# A minibinder's interface with a Franean1_4349 family RiPP

The starting design is a 93-residue minibinder that lays its second helix and part of its β-sheet against a largely helical target, a Franean1_4349 family RiPP from a Herpetosiphonaceae bacterium.

Target sequence: MNPDVERLIGRAVSDKAFRDALINDPKDTIRSSGLTLTEDEITKVVDAVARVKKDNKDEAIEAAAAGYWF

Starting design: DIEKEIDKIISRLFNEFGVELEKSDEDYEYEFDINGKEFRWRFIPKNGDLIEAEFTSENGPKYTYEIDKKDLKEELKETFKLILFLLLAFYSQ

Predicted starting complex, target first:
Amino acid sequence: MNPDVERLIGRAVSDKAFRDALINDPKDTIRSSGLTLTEDEITKVVDAVARVKKDNKDEAIEAAAAGYWF
Amino acid sequence: DIEKEIDKIISRLFNEFGVELEKSDEDYEYEFDINGKEFRWRFIPKNGDLIEAEFTSENGPKYTYEIDKKDLKEELKETFKLILFLLLAFYSQ
């Protein structure tokens, strides 16, 4: 495992500003971070962030639907 | 009781996303594995409104941070989703 991937995961856990930036724009955040990831590793982060965003969107839709009926 | 609140939130998150968790004998320490790599997520209530959180991977570095009690549910949910999807991306297959 590339140590900088582990560092990215740890910063995403422990640093809210980094986490928020990573979710908002993962490529720019990684490239500005001082961490060295390969293009394949960057793609994995982008895909993981996209999955987070989709899950957040689906949750908001479900909450709105539940509140609408009450 | 903050300790029961942490257990409730963590149990819901792991159940919602289908990740088996193992609570250790130590206070508020949760263990799980992704493709054979073990991870720990530990929470230590502090005085006032702070909870110290600790995230470690097997043979990897330890990360310590703080969660404000008023933001507990949303902070745990946000960090868990991101951690889980990152771990699946890098440690699956």

All structures and effects described here come from computational prediction, not measurement. Each mutant is built on the template, the best design so far, and compared with it. Mutations always refer to the binder.

## The second helix and neighbouring strands

The first mutant combines E78K and F90I. Glu78 forms salt bridges with target Lys16 and Arg19, while Phe90 rests on target Val5, Glu41, Lys44 and Val45. Following these mutations, predicted binding is about as strong as before. Lys78 makes no lasting contact and Ile90 keeps only Val5, so the lost contacts appear dispensable or offset elsewhere.

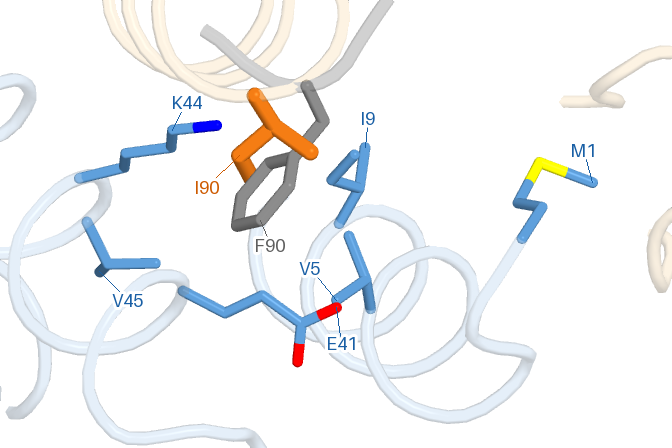
F90I beside target Val5, Glu41, Lys44 and Val45, with the old side chain gray, the new one orange and target residues blue. The close-ups each come from a single predicted structure, whose polar contacts are dashed; a bond that most other predictions lack is treated as absent in the text.

E78R, L82Y and Y91P alter that same glutamate, a leucine against target Ala12, Arg19, Ile23 and Val52, and a tyrosine on target Met1. In this mutant, the modelled interaction weakens. Tyr82 trades Ile23 for Leu22 and hydrogen-bonds to the Arg19 backbone, while Arg78 and Pro91 lose contact. Crowding at position 82 or proline's disruption of the helix could be responsible.

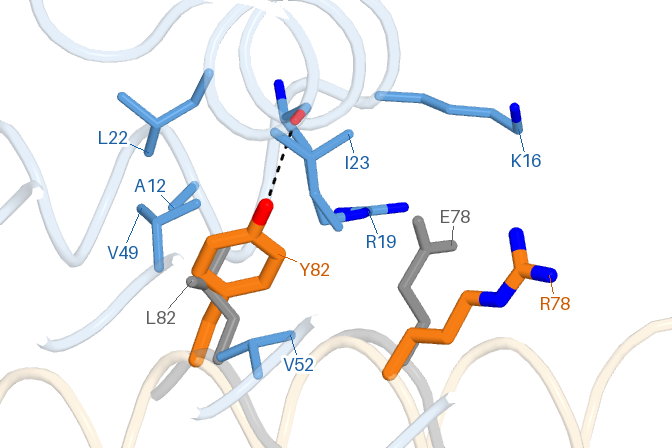
L82Y and E78R near target Ala12, Lys16, Arg19, Leu22, Ile23 and Val52.

P61N replaces a proline that grazes target Glu6, and A89L an alanine touching target Lys44. The prediction is enhanced binding, and both mutations enter the template. Asn61 hydrogen-bonds to Glu6, as do binder Ser57 and Asn59, while Leu89 extends to target Asp47, Ala48 and Arg51. Either the polar cluster or the broader packing may explain the gain.

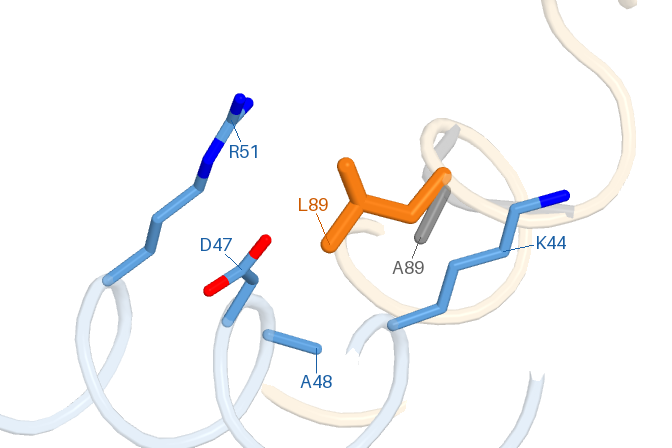
A89L with target Lys44, Asp47, Ala48 and Arg51.

F55W enlarges a ring lying on target Val13, while L89A removes the leucine just introduced. Computed binding holds steady, leaving the template unchanged. Ala89 touches only Lys44, and Trp55 adds target Ile9. Either tryptophan compensates or Leu89 contributes little.

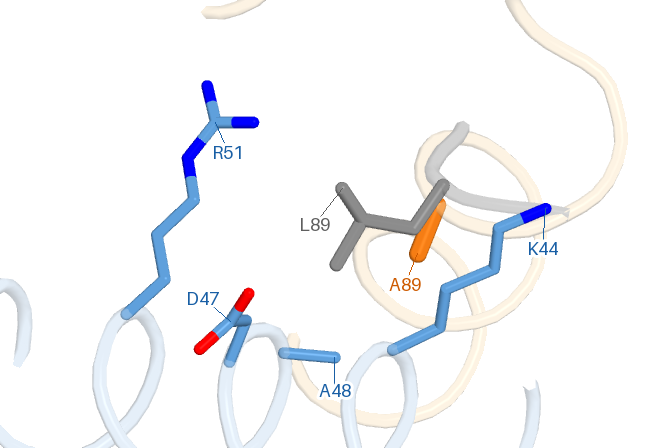
L89A with target Lys44, Asp47, Ala48 and Arg51.

T64P, E66K and E78T come together. Thr64 brushes target Ser14, Glu66 has no stable partner, and Glu78 now sits near the like-charged target Asp20. This mutant is predicted to be an improved binder and becomes the template. Pro64 and Lys66 add no contacts, and Thr78 only skims target Arg19 and Ile23. Relief of repulsion is possible, but the earlier Lys78 mutant also removed that charge without gain, so the cause remains unclear.

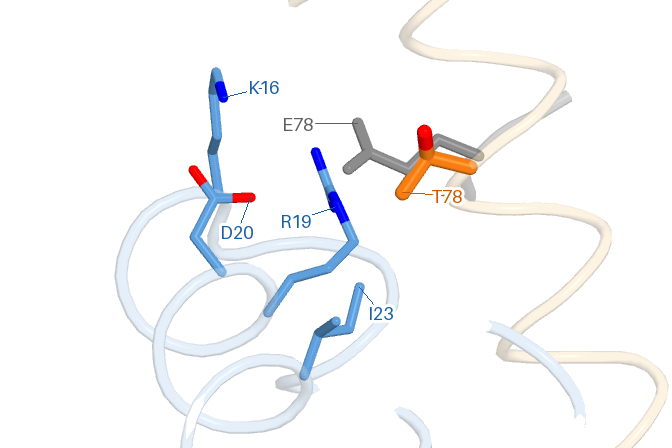
E78T near target Lys16, Arg19, Asp20 and Ile23.

## Aromatic side chains and the loop by target Glu6

F85Y modifies a ring on target Ala48, Arg51 and Val52, and F90L replaces the ring by target Val5 and Val45. Swapped into the template, they barely alter predicted binding. Tyr85 hydrogen-bonds to target Asp55, but binder Lys81 loses its salt bridge there, perhaps an even exchange. Leu90 retains the ring's partners and adds target Ile9.

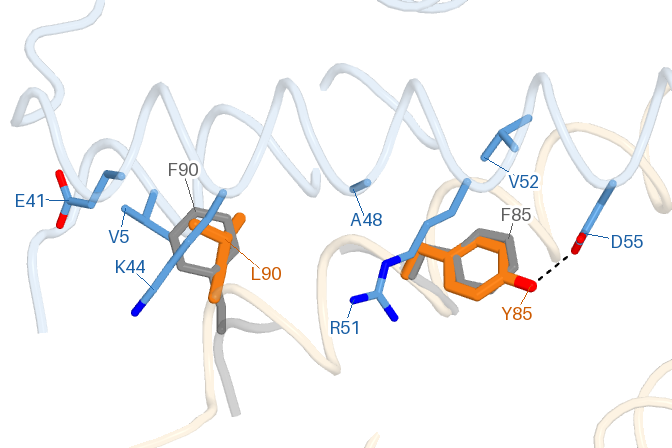
F90L and F85Y with target Val5, Glu41, Lys44, Ala48, Arg51, Val52 and Asp55.

N59L and Y63K replace two hydrogen-bond donors to target Glu6, while F90Y adds a hydroxyl to the ring by target Val45. Following these mutations, the design is expected to bind far more weakly. The binder shifts: Leu59 merely rests against Glu6, Lys63 grazes target Ser14, and Tyr90 touches only target Met1 and Val5. Binder Ser57 and Asn61 also lose their bonds to Glu6, suggesting that the cluster's collapse is costly.

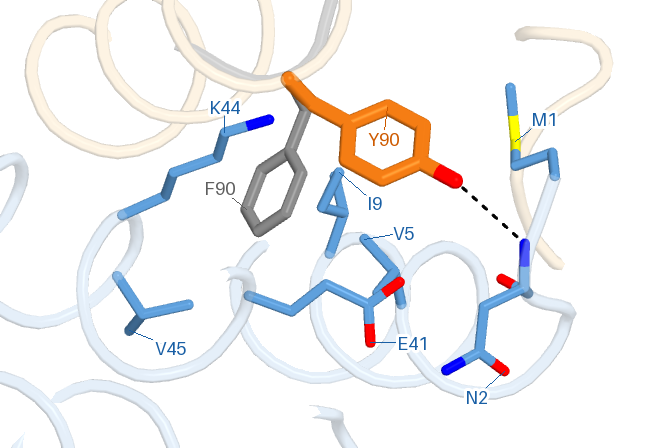
F90Y near target Met1, Val5, Glu41, Lys44 and Val45.

N59T changes the loop's donor to target Glu6, and F90L again replaces the ring by target Val5. In this mutant, the modelled interaction is preserved. Thr59 still bonds to Glu6 and Leu90 keeps the hydrophobic contacts, so each apparently fulfils its predecessor's role.

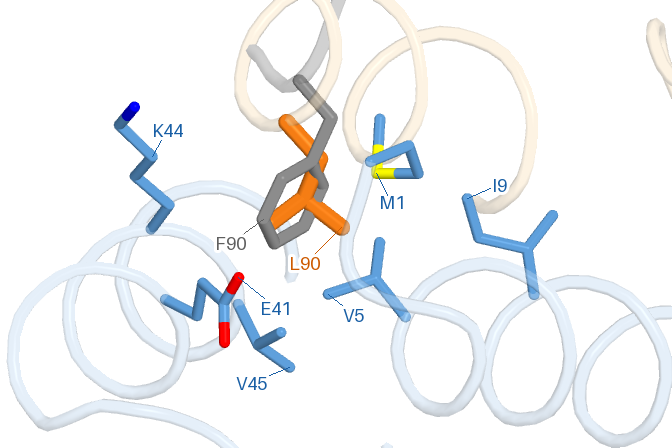
F90L among target Met1, Val5, Ile9, Glu41, Lys44 and Val45.

## The acidic patch and the sheet

F55I removes a ring now on target Ile9 and Val13, while K81E reverses a charge paired with target Asp55 and Glu59. The prediction is sharply reduced binding. Ile55 loses contact, and Glu81 faces the like charge of Asp55. Both lost packing and repulsion plausibly contribute.

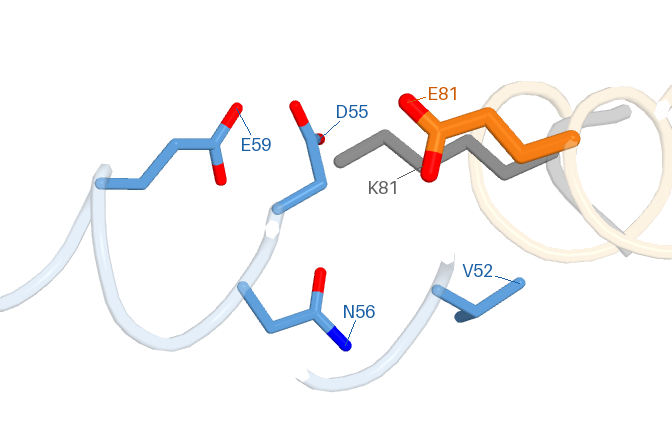
K81E with target Val52, Asp55, Asn56 and Glu59.

N59F replaces the loop's donor to target Glu6, and P64V a proline skimming target Ser14. Computed binding deteriorates relative to the template. Val64 is equally peripheral, while Phe59 only brushes target Met1 and Glu6. The lost hydrogen bond is a likely cause, consistent with the leucine and threonine mutants.

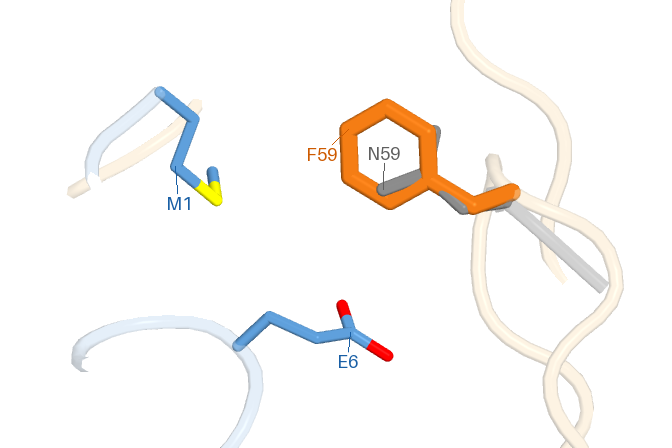
N59F beside target Met1 and Glu6.

E16R reverses a charge near target Asp55, and Y65T shrinks a side chain on target Val13 and Ser14. This mutant is modelled as a stronger binder, and both mutations are carried forward. Arg16 turns repulsion into a salt bridge, and Thr65 hydrogen-bonds to the Val13 backbone. Binder Trp41 and Tyr63 also settle against Val13. Either mutation could account for the improvement.

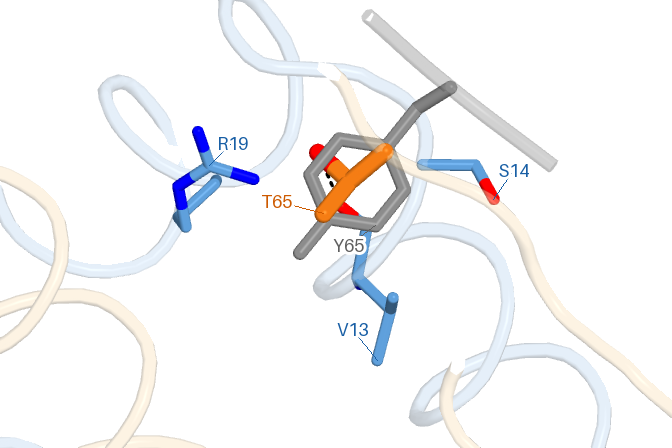
Y65T with target Val13, Ser14 and Arg19.

S57K and Y63A replace two donors to target Glu6, the tyrosine also covering target Gly10 and Val13. Placed in the template, they severely impair predicted binding. Lys57 forms a salt bridge with Glu6, but Ala63 keeps only Val13, and binder Asn59 and Asn61 lose their hydrogen bonds. One charge pair seems a poor substitute for the cluster and the ring's packing.

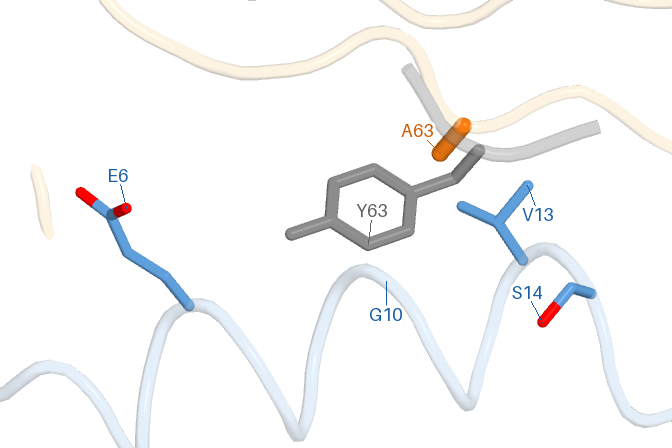
Y63A with target Glu6, Gly10, Val13 and Ser14.

## Packing around target Val13 and Val52

F55L and T65V alter two residues on target Val13, and F85W enlarges the ring on target Ala48, Arg51 and Val52. Following these mutations, predicted binding is weaker. Leu55 and Val65 still touch Val13, but valine cannot make threonine's hydrogen bond, and Trp85 loses Val52. Either loss may matter.

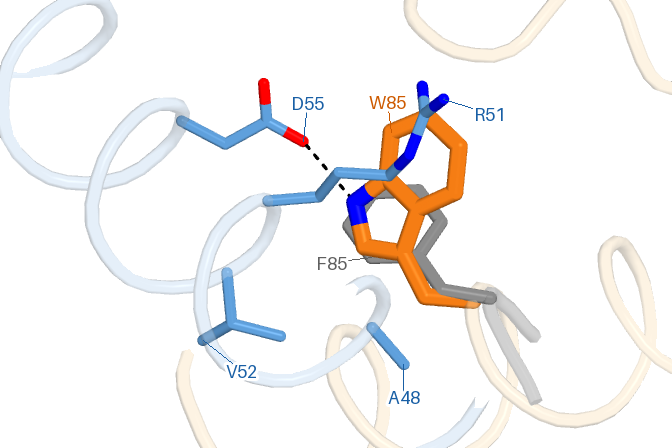
F85W near target Ala48, Arg51, Val52 and Asp55.

I83V shortens a side chain against target Ile9, Ala12 and Val13, and F85Y revisits the ring on target Val52. Here the modelled interaction is weakened. Val83 reaches only Val13, whereas Tyr85 keeps the ring's contacts. Since tyrosine was tolerated earlier, reduced packing at position 83 is the likelier cause.

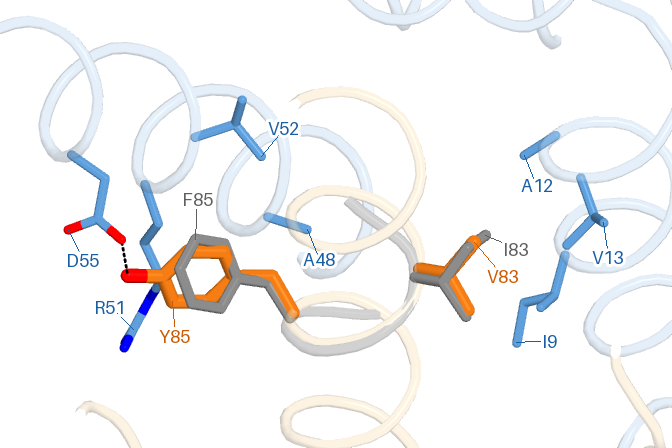
F85Y and I83V with target Ile9, Ala12, Val13, Ala48, Arg51 and Val52.

T79I replaces a threonine hydrogen-bonded to target Arg19, alongside F90L at the ring by target Val5. The prediction is reduced binding. Ile79 touches Arg19 without the bond, while Leu90 keeps its partners. Leucine was tolerated twice before, which points tentatively to the lost hydroxyl.

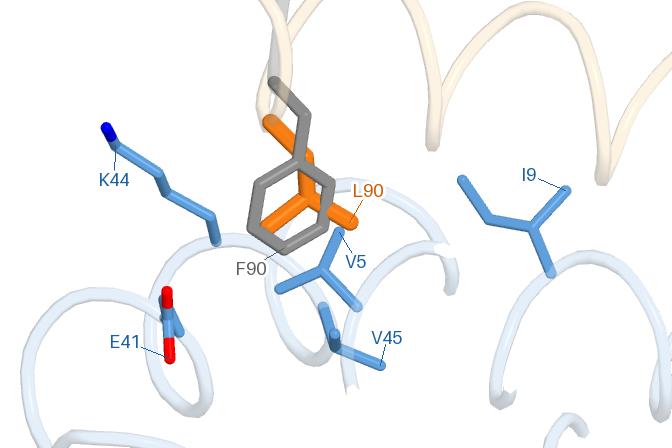
F90L with target Val5, Ile9, Glu41, Lys44 and Val45.

F17I removes a ring touching target Asp55, paired with F85Y on target Ala48, Arg51 and Val52. Computed binding stays level, and the template stands. Ile17 loses contact and Tyr85 packs as phenylalanine did, suggesting that Phe17 is peripheral.

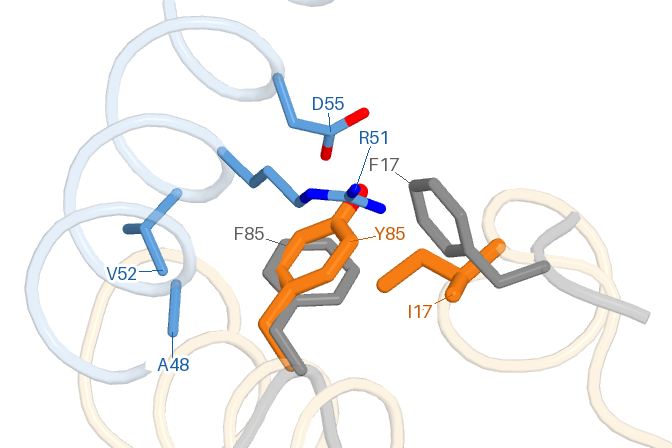
F85Y and F17I near target Ala48, Arg51, Val52 and Asp55.

## What the target asks of a binder

The best design carries E16R, P61N, T64P, Y65T, E66K, E78T and A89L. It has a confidently modelled interface and is predicted to bind far better than the starting design.

Final design: DIEKEIDKIISRLFNRFGVELEKSDEDYEYEFDINGKEFRWRFIPKNGDLIEAEFTSENGNKYPTKIDKKDLKEELKTTFKLILFLLLLFYSQ

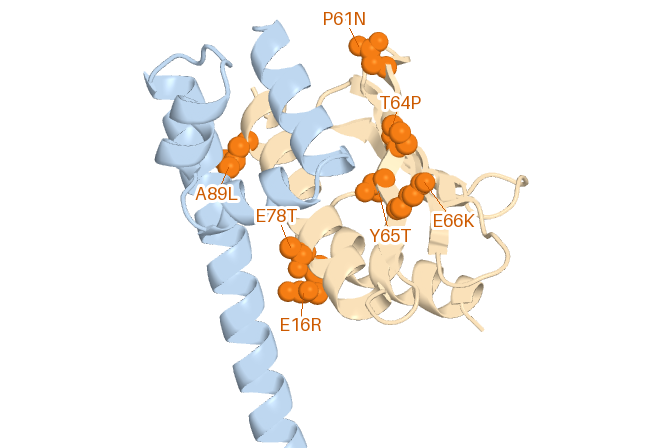
The final complex, with the target pale blue, the binder pale orange and side chains that differ from the start as orange spheres.

Because mutations were tested in groups, individual roles remain inferences. The predictions favor neutral hydrogen-bond donors around target Glu6: binder Ser57, Asn or Thr59, Asn61 and Tyr63. They favor positive charge at binder positions 16 and 81, facing the target's acidic patch at Asp55, and threonines at 65 and 79 to bond with target Val13 and Arg19.

Between these polar sites, the target's hydrophobic face appears to suit an aromatic residue at binder position 55, Leu82, Ile83, Phe or Tyr85, the untested Leu86, and Phe or Leu90. Positions 17 and 89 seem more permissive. The predictions argue against stripping donors from around target Glu6, placing acids near target Asp55, shrinking binder residues 55, 63 or 83, and, less certainly, putting bulkier rings at 82 or 85.